Antibody variants against the KHA domain of KAT3

The binder covered a surface made of a helical stretch and the strands and loops beside it, where exposed hydrophobic side chains lay among acidic residues and lysines. This surface belongs to the KHA domain of the Arabidopsis thaliana potassium channel KAT3.

Target sequence: RVIIHGQAPPNQDNKNNGDSNGRLIILPDSIQLLFDLAEKKLGKRGSTIAMADGAHVEQIDALRENDHLYIF

Starting antibody Fv: VH: QVQLVQSGAEVKKPGASVKVSCKGSGYNIAEKLLHWVRQAPGQRLEWIGEILALVDFDKYNQKFKGRVTLTVDISASTAYMELSSLRSEDTAVYYCARMKGESSRPEVGDIWGQGTLVTVSS VL: DVVMTQSPLSLPVTPGEPASISCRSSQSLVFYSGVNFLNWYLQKPGQSPQLLIYGASNRASGVPDRFSGSGSGTDFTLKISRVEAEDVGVYYCMQTAHSPYTFGQGTKVEIK

Co-folded model of the target and the binder:
């Protein structure tokens, strides 16, 4: 499972230790399904997927259990 | 072994509804995206919609909006497609299918049901 | 809706010879990350469709290596290097990049 967020990943200046608006979803097997679930769960489709460190996700197989994904 | 087994052929009158079942075995049908596709005689395949019951997700071809409902009974490992307000143009073979995504993690491939002929005639 | 256009619609072939089927989409099928969301299916007479190629170029499990797919964006090709009698049927391309997902018209391959 992964946690999806509807905003850009936090940086050092706005690092937030709140749990705020993260949503738990199944680990998807397609980038398309990830965007579809983000639209359903977050109310926005987004156009970019980033990890907490800001690295963009380019391949679905790079995702692992409990990853935090930022769709913006 | 993974299988999708569909309910038998049906004959309906215009204006009626039909509910086609799709029973999954060898895997949890609720955990993978399930598609519904139809094929009218001599015509191309047409996508109806998809459902992923574990996360309460579905999506429909807008052409069928308001007439199609996709559901899953998780405990029975059975999906359903219900099509209402039937017309003669709805005469087709209806398929359920689990289609492969691009991930290399899943080991189970593309699986199609055997098809269910629905005939709509007056 | 994305329109998928196959060519030719009918393809009589001599056994042992190559065959080539074109599929063109009205919109790019490259969805985020450079992956082409284009599949090829074979529907043999009286059977359900079976997946041959996914992601434009990847053979599905158990598909013979005489089948290959290529292309990107809007133009795609399925090739059969040496057609066998068991390859007869209708070939469909399908896009899964844009909802609603859509299929081509089909290419009927038959032995002449």

Nothing was measured: every structure and outcome here is a computed prediction. Numbering is sequential along each chain. Binder residues carry the label VH or VL, and unlabelled residues belong to the target. Each round compared a variant with the template, meaning the best design so far.

Round 1. VH S103K replaced a CDR-H3 serine that lay against D29, shared a backbone hydrogen bond with it, and also bonded to D61. With this mutation, predicted binding ended up far worse. The binder could no longer be placed reliably. A long lysine probably did not fit where serine had held the loop close, even with acidic neighbours.

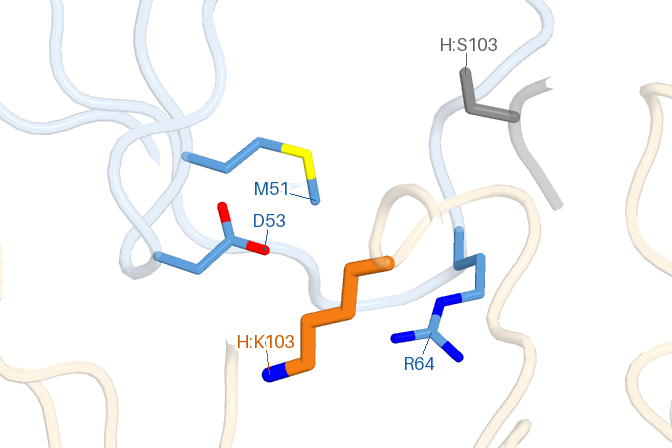
VH S103K near target M51, D53 and R64, with the old binder laid onto the new pose, the old side chain gray, the new one orange and target residues blue. Only one of the repeated predictions is pictured each time, with dashes for its possible hydrogen bonds; the text counts only contacts that most of the models share.

Round 2. VL S33N changed a CDR-L1 serine that rested on E58 and hydrogen-bonded to its backbone. As far as predicted binding went, the mutation was neutral, and the template stayed. Asparagine still touched E58 but bonded to the backbone of V57, apparently an even trade.

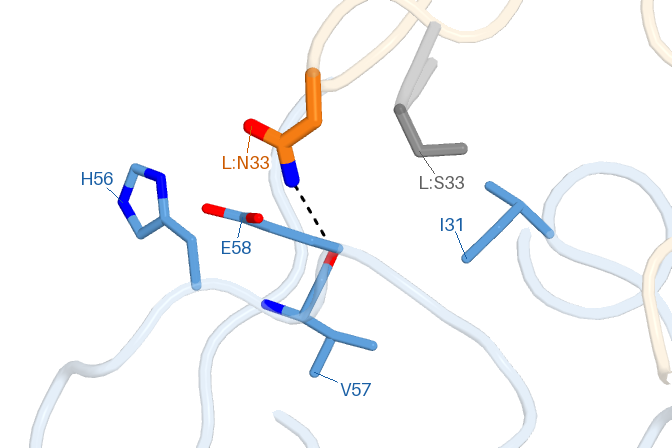
VL S33N with target I31, H56, V57 and E58.

Round 3. VH F57Q exchanged a CDR-H2 ring that lay across D36, L37 and K40. When it was introduced, modelled binding weakened sharply, and no dependable bound arrangement emerged. Flexible, polar glutamine presumably could not replace a broad nonpolar face against the helix.

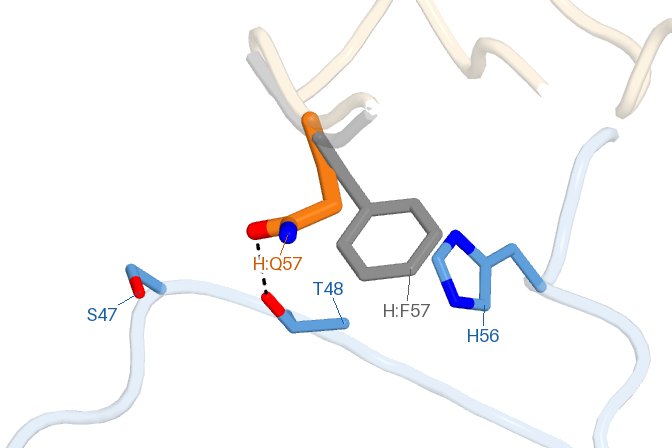
VH F57Q with target S47, T48 and H56, the old binder overlaid on the new pose.

Round 4. VL A97L altered a CDR-L3 alanine whose backbone hydrogen-bonded to Q32. With it in place, the template was outperformed in the prediction, and the mutation was carried forward. Leucine made only the same backbone bond. Elsewhere, VH E102 gained a hydrogen bond to S30 while some other contacts lapsed, so the contacts did not clearly explain the gain.

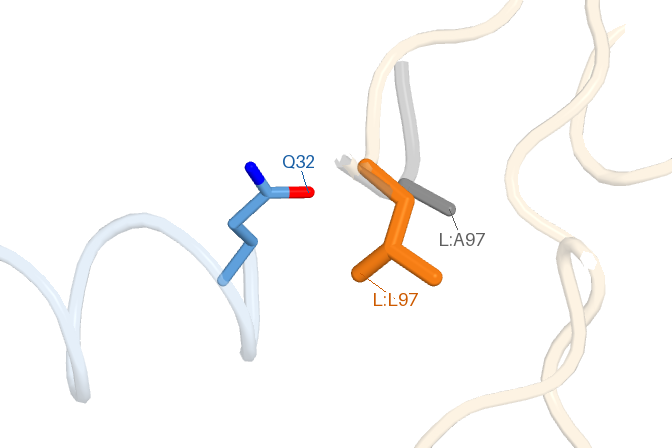
VL A97L with target Q32.

Round 5. VH V108S replaced a CDR-H3 valine that leaned on D29. Variant and template were predicted to bind about equally, so the template stood. Serine kept the contact and added a hydrogen bond to D29, but VH E102 lost its bonds to S30 and the I31 backbone, which may have cancelled the benefit.

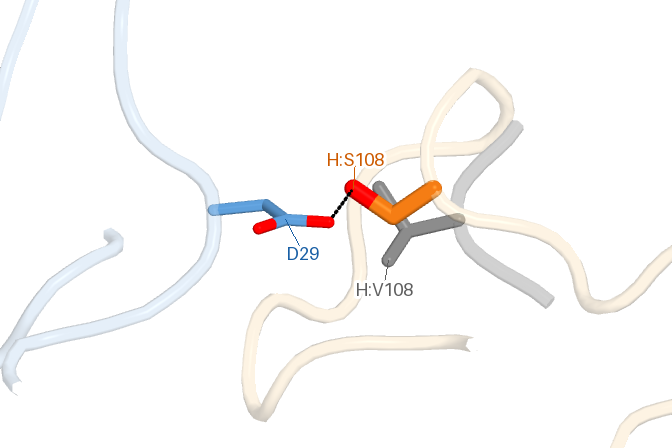
VH V108S with target D29.

Round 6. VH S104Y changed a CDR-H3 serine that hydrogen-bonded to D61 through both backbone and side chain. The variant ended up binding worse in the model and was set aside. Tyrosine lay against Q59 and made neither bond, suggesting that its bulk drew this part of the loop away from D61.

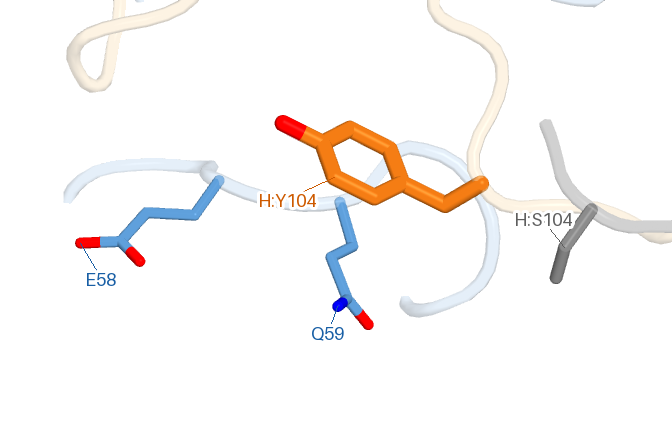
VH S104Y with target E58 and Q59, the old binder overlaid on the new pose.

Round 7. VH V55A shortened a CDR-H2 valine whose backbone bonded to K41. For computed binding, the mutation was neutral, and it was not kept. Alanine only grazed I26, L37, K40 and K41, so valine had probably contributed little there.

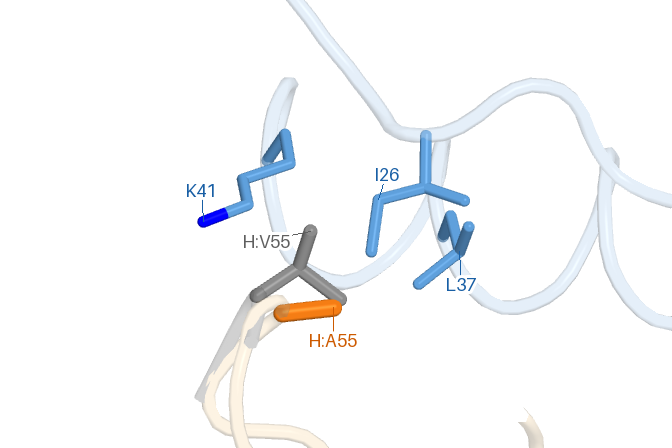
VH V55A with target I26, L37 and K41.

Round 8. VH G101R and VH S104P came together in CDR-H3, where the glycine had just brushed D29 and S30 and the serine had bonded to D61. Once both were introduced, predicted binding weakened, and the template remained. Arginine reached S30 and hydrogen-bonded to Q32, while proline touched D61 without bonding. VH E102 and VH S103 lost their backbone bonds to D29. Proline lacks a backbone NH to donate, a plausible cost, but neither mutation was tested alone.

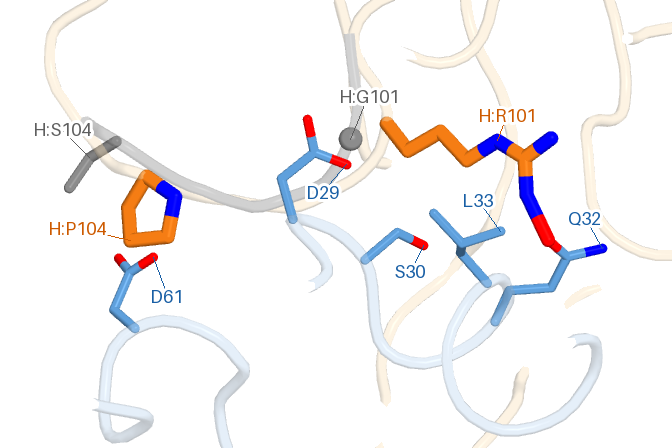
VH G101R and VH S104P with target D29, S30, Q32, L33 and D61.

Round 9. VL L97N replaced the leucine whose backbone bonded to Q32. The template was matched in predicted binding, and leucine stayed. Asparagine preserved the backbone bond. Since a polar residue of similar size served about as well, hydrophobicity was unlikely to explain leucine's advantage over alanine.

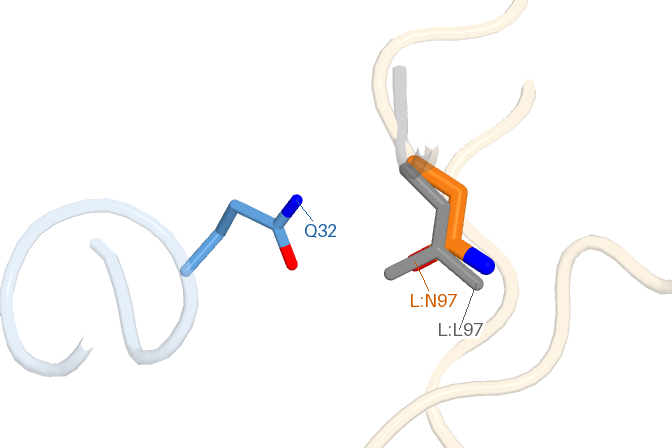
VL L97N with target Q32.

Round 10. VL F31M exchanged a CDR-L1 phenylalanine nestled against I31 and F35. Set against the template, the variant was predicted to bind more weakly and was dropped. Methionine found no lasting contact with the target. This patch seemed to need the shape of a rigid ring as well as nonpolar character.

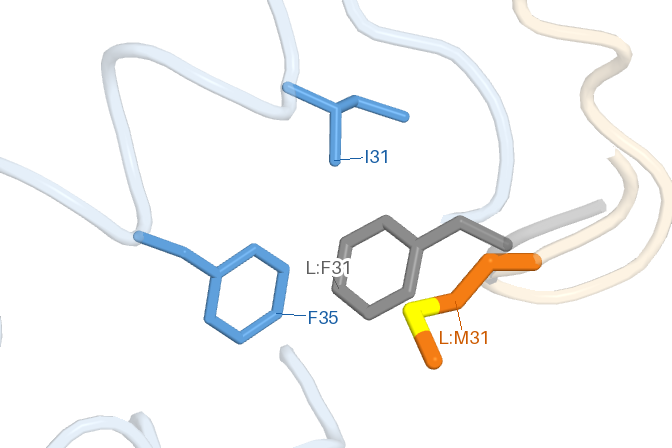
VL F31M with target I31 and F35.

Round 11. VL S33G removed a side chain that rested on E58. The binder ended up with about the same expected affinity, leaving the template unchanged. Glycine scarcely reached E58. Together with the asparagine variant, this suggested a tolerant position.

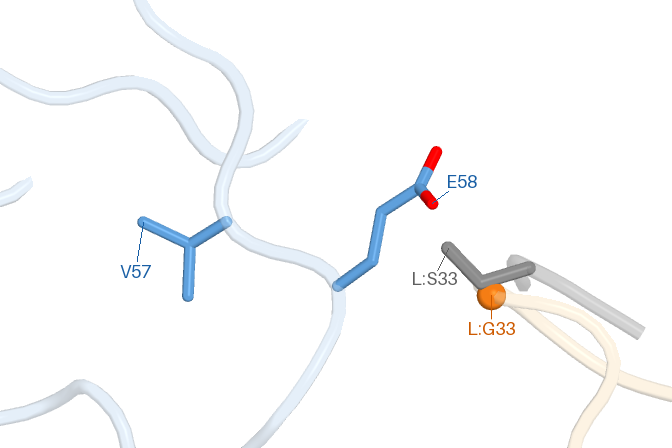
VL S33G with target V57 and E58.

Round 12. VH V108S was paired with VL F37L in CDR-L1. The valine had touched D29, and the phenylalanine Q32. In terms of predicted binding, the pair was slightly beneficial, and both entered the template. Serine again hydrogen-bonded to D29, leucine kept the contact with Q32, and VL F31 also settled against Q32. Because VH V108S alone had been neutral on the same template, the small gain probably came from VL F37L or from the combination.

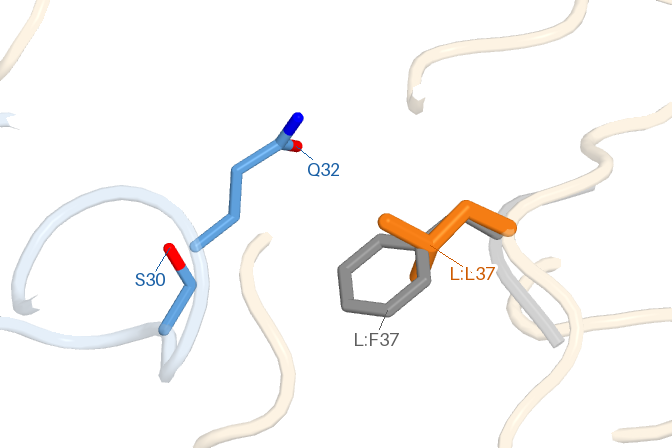
VL F37L with target S30 and Q32.

Round 13. VH V55E changed the valine that now touched I26 and bonded through its backbone to K41. When glutamate was introduced, modelled binding improved, and the variant became the template. The new residue lay along I25, I26, L37 and K41, hydrogen-bonded to the I26 backbone and formed a salt bridge with K41. Its length and charge probably let it engage partners that valine and alanine could not.

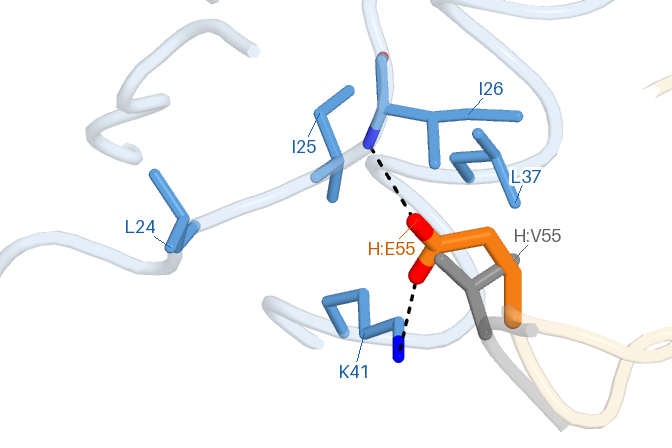
VH V55E with target L24, I25, I26, L37 and K41.

Round 14. VH S104Q was combined with VL Y101L in CDR-L3. The serine had bonded to D61, while the tyrosine by now only skimmed Q32 and D36. With both in place, the template was merely matched in the prediction, and neither was kept. Glutamine retained the backbone bond to D61 without the side-chain bond, and leucine made no consistent contact. Tyrosine and proline at VH 104 had both lost that backbone bond, so it may have mattered more than the serine hydroxyl.

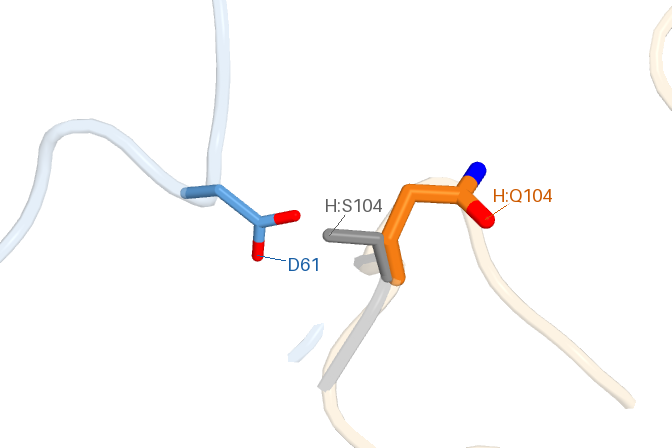
VH S104Q with target D61.

The best design overall came from round 13 and carried VH V55E, VH V108S, VL F37L and VL A97L. It was predicted to bind far better than the starting design, with moderate confidence in the modelled interface.

Final sequence: VH: QVQLVQSGAEVKKPGASVKVSCKGSGYNIAEKLLHWVRQAPGQRLEWIGEILALEDFDKYNQKFKGRVTLTVDISASTAYMELSSLRSEDTAVYYCARMKGESSRPESGDIWGQGTLVTVSS VL: DVVMTQSPLSLPVTPGEPASISCRSSQSLVFYSGVNLLNWYLQKPGQSPQLLIYGASNRASGVPDRFSGSGSGTDFTLKISRVEAEDVGVYYCMQTLHSPYTFGQGTKVEIK

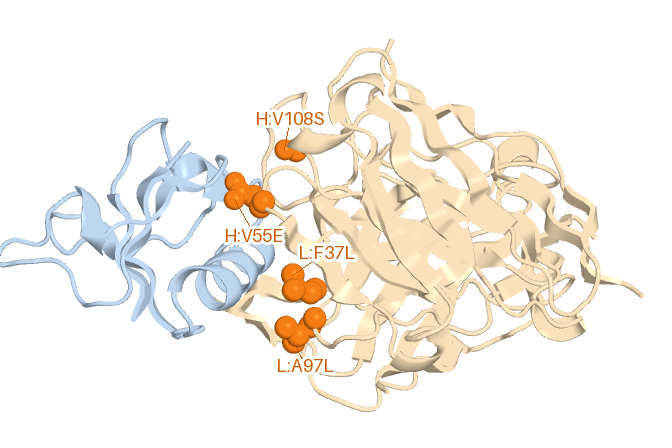
The whole final complex, with the target pale blue, the binder pale orange and the side chains that differ from the start as orange spheres.

For this target, the predictions favored aromatic rings at two places: VH F57 across D36, L37 and K40, and VL F31 against I31 and F35. VL Y32 extended the second patch to I49 and V57, and VH K59 paired with D36, although neither was varied. At VH 55, the preference was for glutamate, an acidic side chain long enough to reach both K41 and the I26 backbone.

Between D29 and D61, the predictions favored a closely hydrogen-bonded CDR-H3, with a small serine at VH 103 and a residue at VH 104 that kept its backbone bond to D61. Near Q32, leucine or asparagine suited VL 97 better than alanine, and leucine at VL 37 helped slightly alongside serine at VH 108. VL 33 accepted each small residue tried. The changes to avoid, on these predictions, were swapping the two anchoring rings for flexible chains, placing lysine at VH 103 or tyrosine at VH 104, and combining arginine at VH 101 with proline at VH 104.